Picture tryptophan 57 on the target: a broad, flat, greasy side chain on a helix, with a nanobody draped over it. The target is tetratricopeptide repeat protein 28, from Osteoglossocephalai, and the stretch we worked with may be only one of its domains. Every structure, contact and change in binding you'll hear about came out of a computer; nothing was measured at the bench.

Here is the target sequence: MKLDKSPFVVVSVIGQELLTASHQGASVVVLEAALKIGTCSLKLRGSVFSALSSAYWSLGNTEKSISYMQQDLEVAKTLGEQELDTCE

And here is the nanobody we started from: QVQLQESGGGLVQAGGSLRLSCAASGTTISIYNVGWYRQAPGKERELVAGINTGGIPLYADSVKGRFTISRDNAKNTVYLQMNSLKPEDTAVYYCAVFEGPSSLLLRNALYWGQGTQVTVSS

Here is the predicted structure of the unmutated complex.
């Protein structure tokens, strides 16, 4: 088997699929694990922040939802200024 | 065709109240997260309040305690009750709808209303 994707990508995709299937509790656990793995891609990190914002909102944790939405916004602003998504 | 129509804007004195409505047609609003946004002249459009499909609200700090968002799925409408209005609340107010997995960032909105003007005089 040939794996073309980083561990971050694999874990974040699973977390986002759990969110789409309405498994919000499992989704936040998996997506936060992806953040601990880390990525050098601002675009990928932003997508995880967006998903976490939505997931926590569905769980009733509006404080964490807003916090992740703010982090998603900061990524979007940085990408808009640099137009560059390079790994370290 | 999905359309969102805001109404309820107008001129009001500081300390007054207004109730905005966002009525949906061509879809069932219950399947969306809904956000209210505002844009003052020369400023960026900003989130005011949101309500998810489960009915859980969230608010910008600037309006918390003064504004209340609610949804009435039977009427296919979302409301924004605005109390204790201040001149700095003067803006065009827009509603927008979002898919459930998306955050409330402007770029994630599926559909926007046309906007309704709110003017708060001192």
């Amino acid at each position: 088997m040939k794996l073309d994707k980083s561990p971050f990508v694999v874990v974040s995709v699973i977390g986002q699929e759990l969110l789409t299937a309405s498994h919000q509790g499992a989704s936040v656990v998996v997506l936060e694990a992806a953040l601990k793995i880390g990525t050098c891609s601002l675009k990928l990190r932003g997508s995880v922040f967006s998903a976490l914002s939505s997931a926590y909102w569905s769980l009733g944790n509006t404080e964490k939802s807003i916090s992740y939405m703010q982090q998603d916004l900061e990524v979007a602003k940085t990408l808009g200024e640099q137009e560059l998504d390079t790994c370290e | 065709q999905v359309q969102l129509q805001e109404s309820g804007g107008g001129l009001v004195q500081a300390g007054g109240s207004l109730r905005l409505s966002c009525a949906a047609s061509g879809t069932t609003i219950s399947i969306y997260n809904v956000g209210w946004y505002r844009q003052a002249p020369g400023k960026e459009r900003e989130l005011v309040a949101g309500i998810n499909t489960g009915g859980i609200p969230l608010y910008a700090d600037s309006v918390k305690g003064r504004f209340t968002i609610s949804r009435d799925n039977a009427k296919n409408t979302v409301y924004l009750q605005m109390n204790s209005l201040k001149p700095e609340d003067t803006a065009v107010y827009y509603c927008a709808v979002f898919e459930g997995p998306s955050s409330l960032l402007l770029r994630n909105a599926l559909y926007w209303g046309q906007g309704t003007q709110v003017t708060v005089s001192s």

Residues are counted straight along each chain, so the nanobody numbers are not a standard antibody scheme.

Around the target's Trp57 lay greasy Ile66, Met69 and Leu73, small polar Ser50 and Ser54, and acidic Glu63 and Asp72. In the starting model, the binder's Asn33 (CDR1) and Asn52, Ile56 and Leu58 (CDR2) all leaned on Trp57, while CDR3 ran along the helices beside it. Changes were tried one round at a time, each on the best design so far.

The first mutant carried isoleucine in place of Asn33, in CDR1, and valine in place of Gly50, at the start of CDR2. With these two changes, the hold of the binder on the target was predicted to loosen. Asn33 had packed against the target's Trp57 and Gly50 had only brushed it; the mutant's model gave no placement we could trust. Both new side chains are bulkier and greasier, so crowding is a fair guess, but the pair can't be separated.

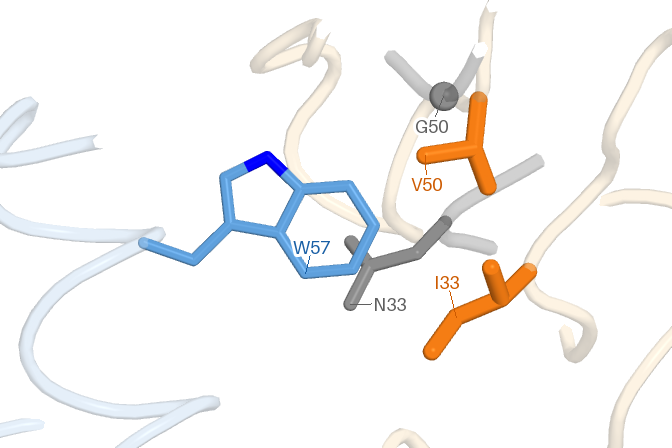
Isoleucine in place of Asn33 and valine in place of Gly50, with the old side chains in gray, the new ones in orange and the target's Trp57 in blue. Only one of the repeated predictions is pictured each time, with dashes for its possible hydrogen bonds; the text follows the consensus of the predictions, so the two can differ.

Next came glutamate in place of Gly50 and leucine in place of Ile51, neighbors in CDR2. With this pair, predicted binding weakened by a wide margin. Both original residues had touched the target's Trp57 only lightly, and no reliable pose came back for the mutant. Glutamate brings size and a negative charge to a spot that had no side chain at all, which may have been the trouble, though the leucine came along with it.

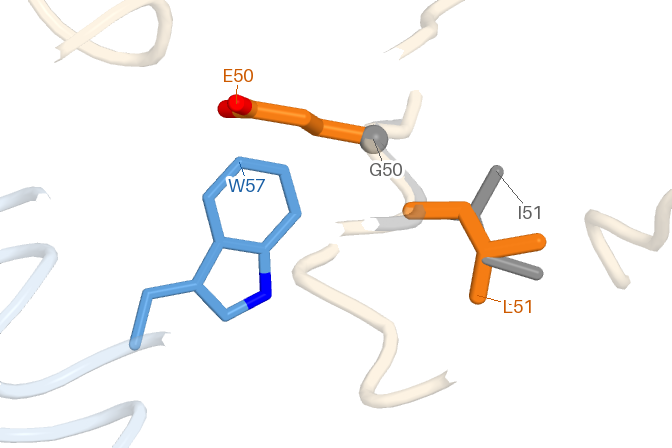
Glutamate in place of Gly50 and leucine in place of Ile51 near the target's Trp57, with the mutant laid onto the earlier design's pose.

The next mutant had glutamate in place of Leu58, in CDR2, and glycine in place of Ser103, in CDR3. Here's what that did to this binder, according to the model: it lowered affinity, and by a lot. Leu58 had packed on the target's Trp57, Thr62 and Ile66, and Ser103 had hydrogen-bonded to the target's Ser50 and Asp72. The mutant's contacts couldn't be read with any confidence. A charge pushed into a greasy contact is a likely cost, but both changes remain suspects.

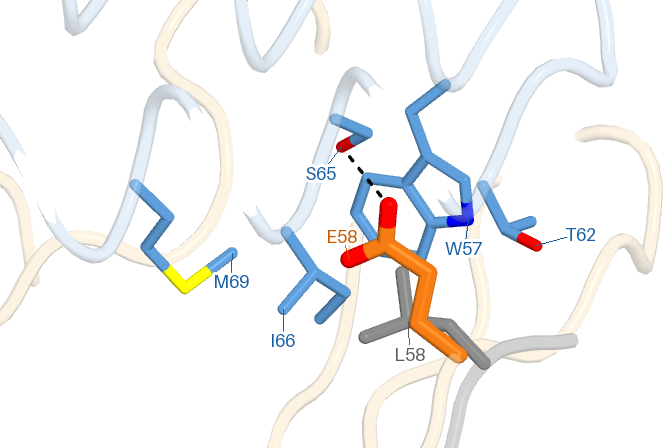
Glutamate in place of Leu58, with the target's Trp57, Thr62, Ser65, Ile66 and Met69.

Then we had isoleucine in place of Pro57, in CDR2, and valine in place of Asn108, late in CDR3. The predicted effect of this pair on binding was unfavorable. Pro57 had grazed the target's Trp57 and Thr62, and Asn108 its Ser50, both faintly. The mutant's pose was too uncertain to interpret, so the contacts don't explain the loss. Proline is stiff and isoleucine is not, so a change in loop shape is possible.

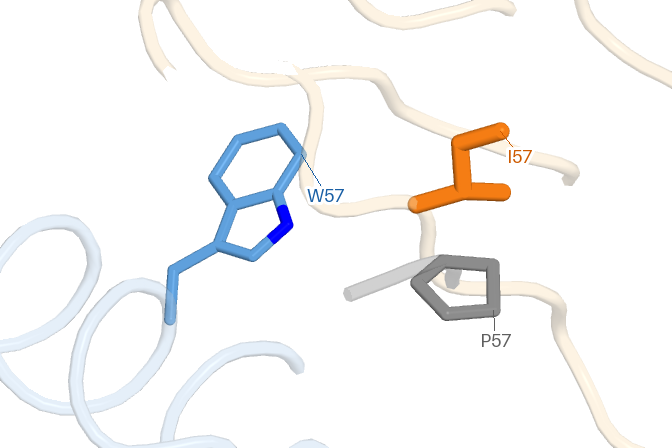
Isoleucine in place of Pro57, beside the target's Trp57.

Staying in CDR3, the next mutant put serine in place of Gly100 and methionine in place of Pro101. The binder bearing both was predicted to stick to the target about as well as the best design so far, so neither change was kept. Ser100 held on to the backbone hydrogen bond with the target's Ser54. Met101 still packed on Leu19, added Thr20, and made its own backbone hydrogen bond to Ser54, while the binder's Arg107 reached the target's Ala76. More contacts, then, but no predicted gain; perhaps the long, flexible methionine gave back what it earned.

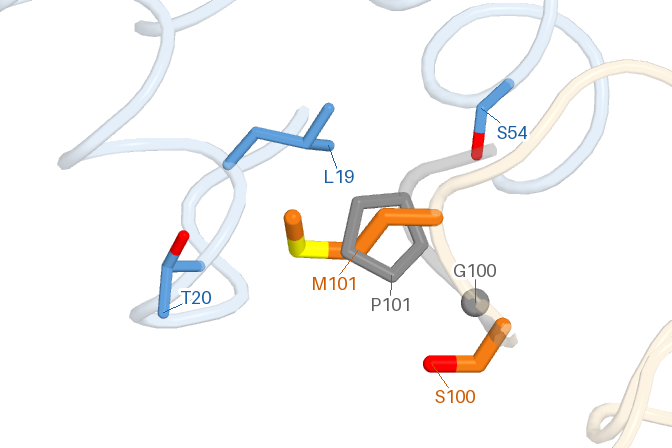
Methionine in place of Pro101 and serine in place of Gly100, with the target's Leu19, Thr20 and Ser54.

The following mutant paired serine in place of Asn33, in CDR1, with valine in place of Ser103, in CDR3. With these changes, the hold of the binder on the target was predicted to tighten, and both were carried forward. Ser33 still packed on the target's Trp57. Val103 gave up the hydrogen bonds to Ser50 and Asp72 and packed on Trp57 and Met69 instead. The whole pose shifted: the binder's Pro101 now met the target's Ser54, while Leu47 lost Met69, Leu104 lost Trp57 and Gly100 lost its hydrogen bond. A greasy valine suits greasy neighbors, which may be the reason, though the two changes were never split.

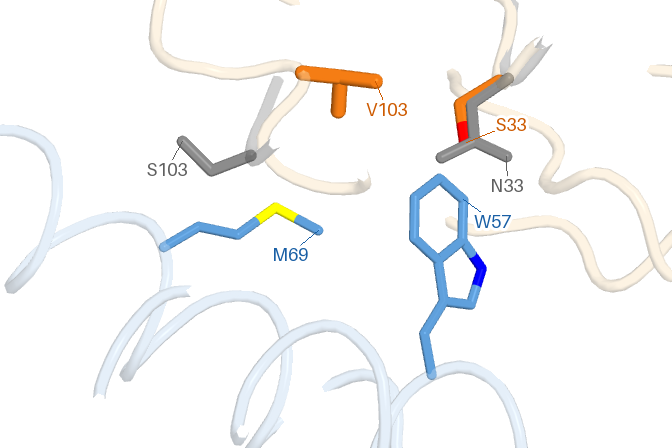
Valine in place of Ser103 and serine in place of Asn33, with the old binder laid onto the new pose and the target's Trp57 and Met69 drawn.

Back in CDR2, we tried asparagine in place of Ile51 and tyrosine in place of Leu58. With them, predicted binding weakened sharply. Ile51 had barely met the target's Trp57, whereas Leu58 had sat on Trp57, Thr62 and Ile66. No dependable pose emerged. Both new side chains are more polar than the ones they replaced, which may fit this greasy patch poorly, but we can't assign the blame.

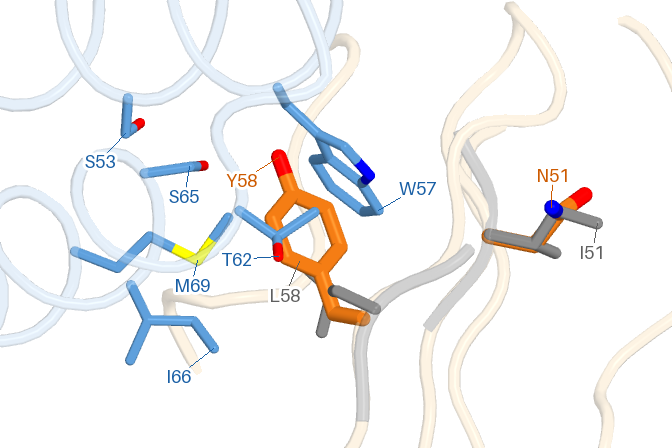
Tyrosine in place of Leu58 and asparagine in place of Ile51, laid onto the earlier design's pose, with the target's Ser53, Trp57, Thr62, Ser65, Ile66 and Met69.

A triple mutant followed: asparagine in place of Ser33, restoring the original CDR1 residue, valine in place of Ile56, in CDR2, and arginine in place of Leu105, in CDR3. Here's what the three did to this binder in the prediction: they raised affinity, and all three were kept. Asn33 packed on the target's Trp57, just as Ser33 had. Val56 kept its backbone hydrogen bond and its packing on Trp57 but let go of Ser58. Arg105 formed a salt bridge with the target's Asp72 and stayed against Leu73, and the binder's Leu58 picked up Met69. Opposite charges meeting at Asp72 may have helped, but this was a three-way package.

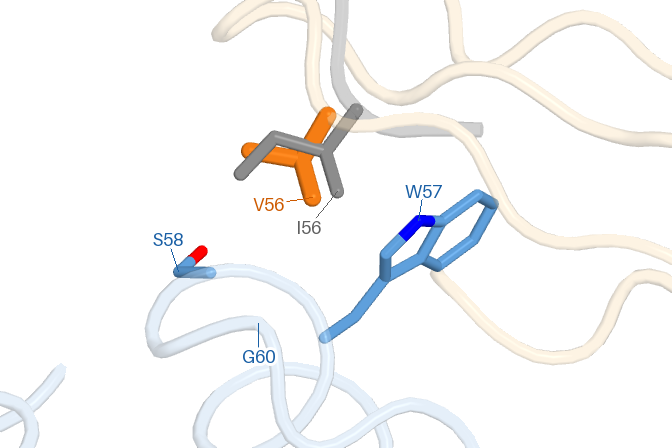
Valine in place of Ile56, with the target's Trp57, Ser58 and Gly60.

Now a single change, phenylalanine in place of Leu58. Its predicted effect on binding was unfavorable. Phe58 touched the same target residues as the leucine had, namely Trp57, Thr62, Ile66 and Met69, so the contacts don't explain the drop. The flat ring may simply fill that space less well than leucine does.

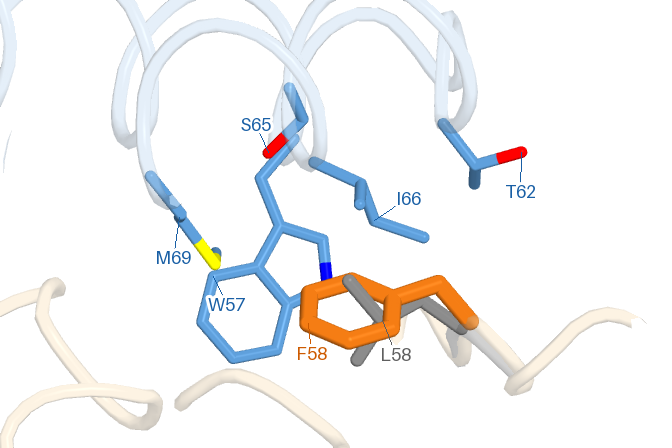
Phenylalanine in place of Leu58, with the target's Trp57, Thr62, Ser65, Ile66 and Met69.

In CDR3 again, the next mutant had alanine in place of Pro101 and threonine in place of Ser102. The binder bearing this pair was predicted to stick to the target far worse than the best design so far. Pro101 had packed on the target's Ser50 and Ser54, and Ala101 only skimmed Ser54. Ser102 had faintly touched Asp72, and Thr102 found no lasting partner. The binder's Leu58 also lost Met69, and its Arg105 lost Leu73. Alanine offers less surface than proline, which may be part of the story.

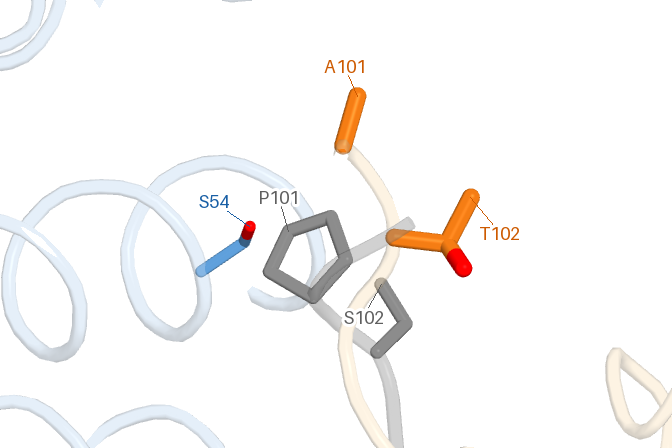
Alanine in place of Pro101 and threonine in place of Ser102, with the old binder laid onto the new pose and the target's Ser54 drawn.

Another single change came next, asparagine in place of Ser102. With it, the hold of the binder on the target was predicted to tighten, and it was carried forward. Where the serine had hardly met the target's Asp72, the Asn102 side chain hydrogen-bonded to both Asp72 and the backbone of Met69, and packed on Met69 too. Elsewhere, the binder's Lys64, a framework residue, formed a salt bridge with the target's Glu63, while Leu58 let go of Met69. The new polar links are the likely reason, and here no other change shares the credit.

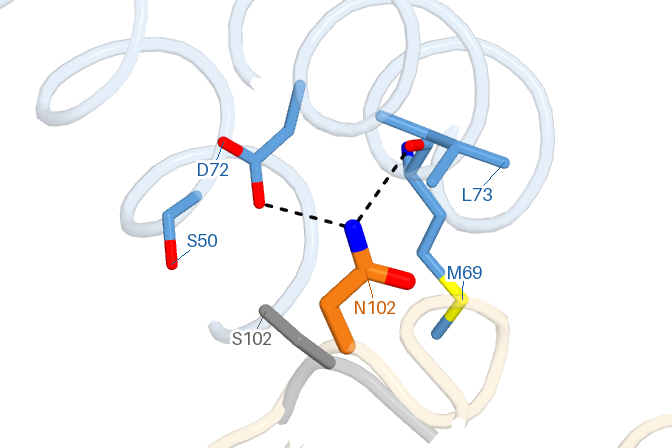
Asparagine in place of Ser102, with the target's Ser50, Met69, Asp72 and Leu73.

Then we looked at glycine in place of Asn52, in CDR2, with tyrosine in place of Leu106, in CDR3. With this pair, binding was predicted to weaken. Asn52 had packed on the target's Trp57; Gly52, with no side chain to offer, scarcely reached it. Position 106 had no steady contact with the target before or after. The lost packing is the plainer explanation, but it isn't proven by a paired test.

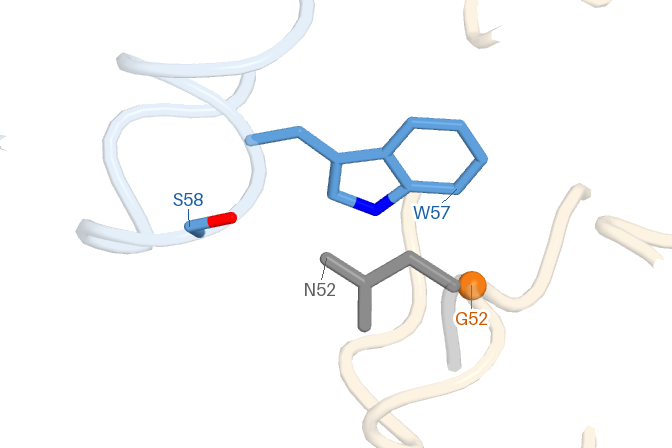
Glycine in place of Asn52, with the target's Trp57 and Ser58.

Another triple followed, all in CDR3: leucine in place of Pro101, serine in place of Asn102 and leucine in place of Arg105. Here's what it did to this binder, as modelled: it lowered affinity by a large step. Leu101 swapped its packing on the target's Ser54 for a backbone hydrogen bond. Ser102 merely grazed Trp57, its links to Met69 and Asp72 gone. Leu105 packed on Met69, Asp72 and Leu73 but had no salt bridge, and the one between Lys64 and the target's Glu63 vanished as well. Losing Asn102's polar links fits the result, since that asparagine had helped on its own, but three changes moved together.

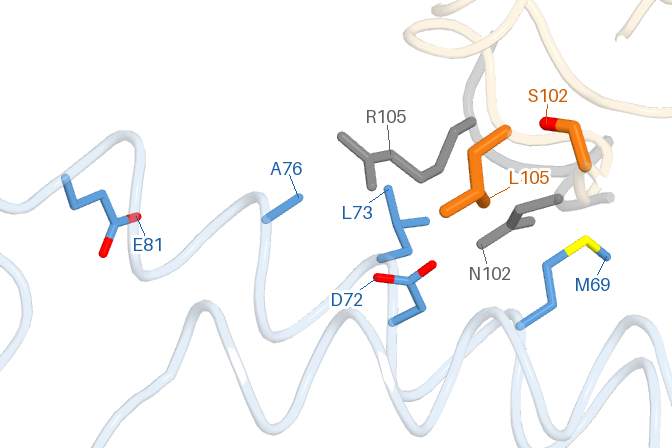
Leucine in place of Arg105 and serine in place of Asn102, with the target's Met69, Asp72, Leu73, Ala76 and Glu81.

The next mutant carried glutamine in place of Asn102 and threonine in place of Leu106. The predicted effect on binding was strongly unfavorable. Gln102 lost the contacts to the target's Met69 and Asp72 and only brushed Ser54; position 106 was idle either way. The pose shifted. The binder's Leu47 gained Met69, and Pro101 traded packing on Ser54 for Leu19 and a backbone hydrogen bond to Ser54, while Leu58 lost Ile66 and Lys64 lost Glu63. Glutamine carries the same amide as asparagine on a longer chain, so length may matter here.

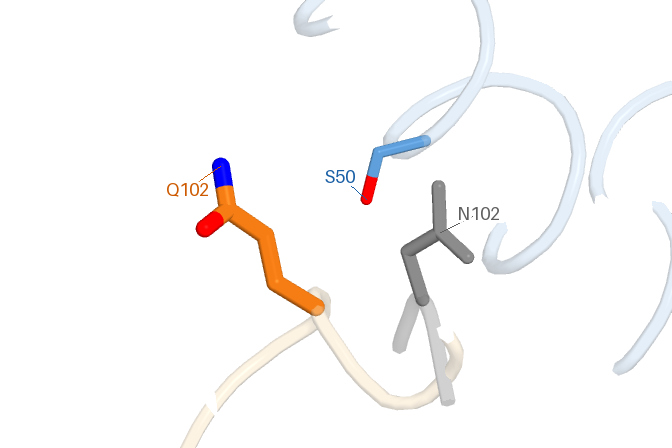
Glutamine in place of Asn102, with the old binder laid onto the new pose and the target's Ser50 drawn.

We then tried histidine in place of Asn52 and tyrosine in place of Asn102. The binder bearing both was predicted to stick to the target much worse than the best design so far. His52 kept the target's Trp57 and even added Ser58. Tyr102, though, packed on and hydrogen-bonded to Ser50 instead of Met69 and Asp72, and Lys64 lost its salt bridge with Glu63. Tyrosine is much larger than asparagine, which may have cost the original links, but histidine could have contributed.

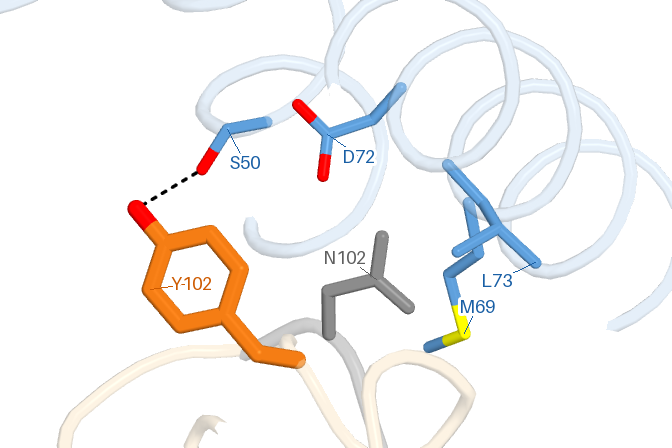
Tyrosine in place of Asn102, with the target's Ser50, Met69, Asp72 and Leu73.

A single change again: asparagine in place of Arg105. With it, the hold of the binder on the target was predicted to be essentially unchanged, and the arginine stayed in the design. Asn105 still packed on the target's Leu73 but lost the salt bridge with Asp72. So that charge pairing may add little in this setting.

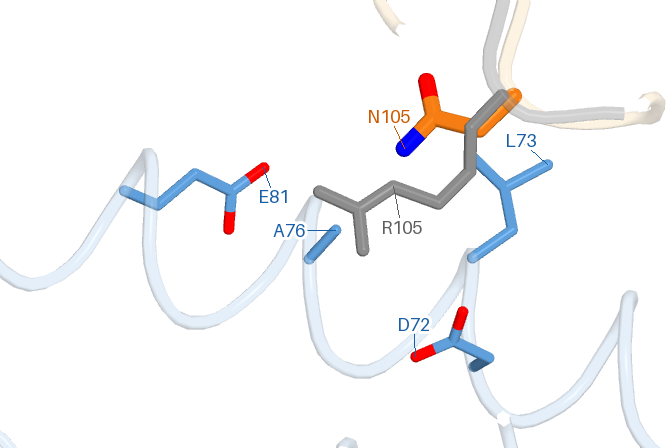
Asparagine in place of Arg105, with the target's Asp72, Leu73, Ala76 and Glu81.

Next, a mutant spanning all three loops: glutamine in place of Asn33, aspartate in place of Asn52 and isoleucine in place of Pro101. With these changes, predicted binding weakened greatly. Gln33 and Asp52 both still packed on the target's Trp57. Ile101 only glanced off Ser50 and Ser54, where Pro101 had packed on Ser54. Lys64 lost Glu63, and Arg105 lost Leu73. Weaker packing at 101 may have contributed, but the three can't be told apart.

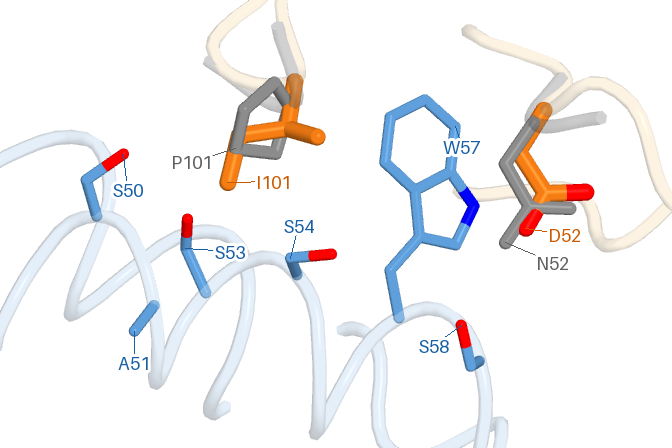
Isoleucine in place of Pro101 and aspartate in place of Asn52, with the target's Ser50, Ala51, Ser53, Ser54, Trp57 and Ser58.

The last mutant had serine in place of Asn102, arginine in place of Leu106 and aspartate in place of Asn108, all in CDR3. Here's what they did to this binder, by prediction: they lowered affinity substantially. Ser102 kept no steady contact with the target, and positions 106 and 108 had none before or after. The pose shifted; Arg105 now packed on the target's Asp72 but lost Leu73, Leu104 lost Gln70, and Lys64 lost Glu63. Losing Asn102's polar links is again the likeliest reason, with the two added charges as possible accomplices.

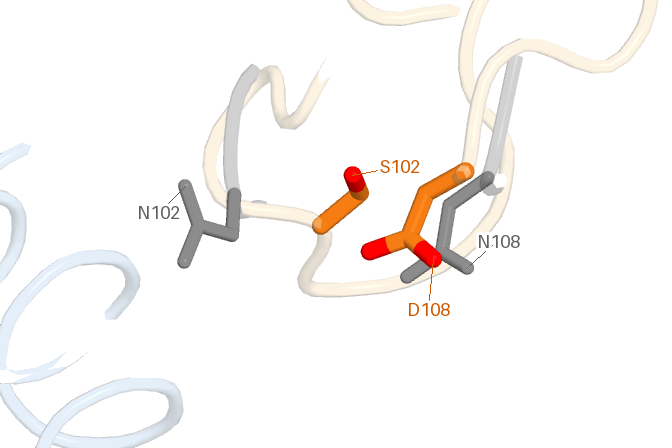
Serine in place of Asn102 and aspartate in place of Asn108, with the old binder laid onto the new pose and no target residue close enough to be drawn.

So the best design overall was the one carrying Val56, Asn102, Val103 and Arg105, with Asn33 back as it began. It was predicted to bind far better than the start, through a confidently modelled interface.

Its sequence: QVQLQESGGGLVQAGGSLRLSCAASGTTISIYNVGWYRQAPGKERELVAGINTGGVPLYADSVKGRFTISRDNAKNTVYLQMNSLKPEDTAVYYCAVFEGPNVLRLRNALYWGQGTQVTVSS

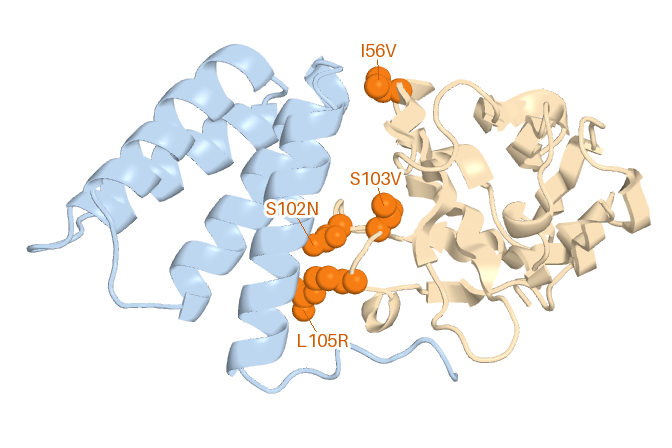
The whole final complex, target in pale blue and binder in pale orange, with the side chains that differ from the start as orange spheres.

What does this target want from a binder? The predictions favor covering Trp57 from several sides. At position 58 they favor leucine: phenylalanine was worse on its own, and glutamate and tyrosine fared badly in pairs. At 56, valine or isoleucine kept the backbone hydrogen bond to Trp57. At 33, small polar asparagine or serine served, while isoleucine and glutamine appeared only in weaker combinations. At 52, asparagine is the safe choice, since glycine, histidine and aspartate all came in losing company.

In CDR3, the clearest lesson is asparagine at 102, which reached Met69 and Asp72 and helped by itself. Serine was weaker there, and threonine, glutamine and tyrosine sat in mutants that did poorly. Valine at 103 gives Trp57 and Met69 a greasy partner, though its benefit arrived alongside another change. Proline at 101 looks worth keeping: methionine was tolerated in the starting design, but alanine, leucine and isoleucine all turned up in much weaker mutants. At 105, arginine can pair with Asp72, yet asparagine did about as well, so that position leaves some freedom.

As for what to avoid, the predictions warn against a negative charge at 58 and against filling the space at Gly50, with the caution that those changes were only ever tested in pairs.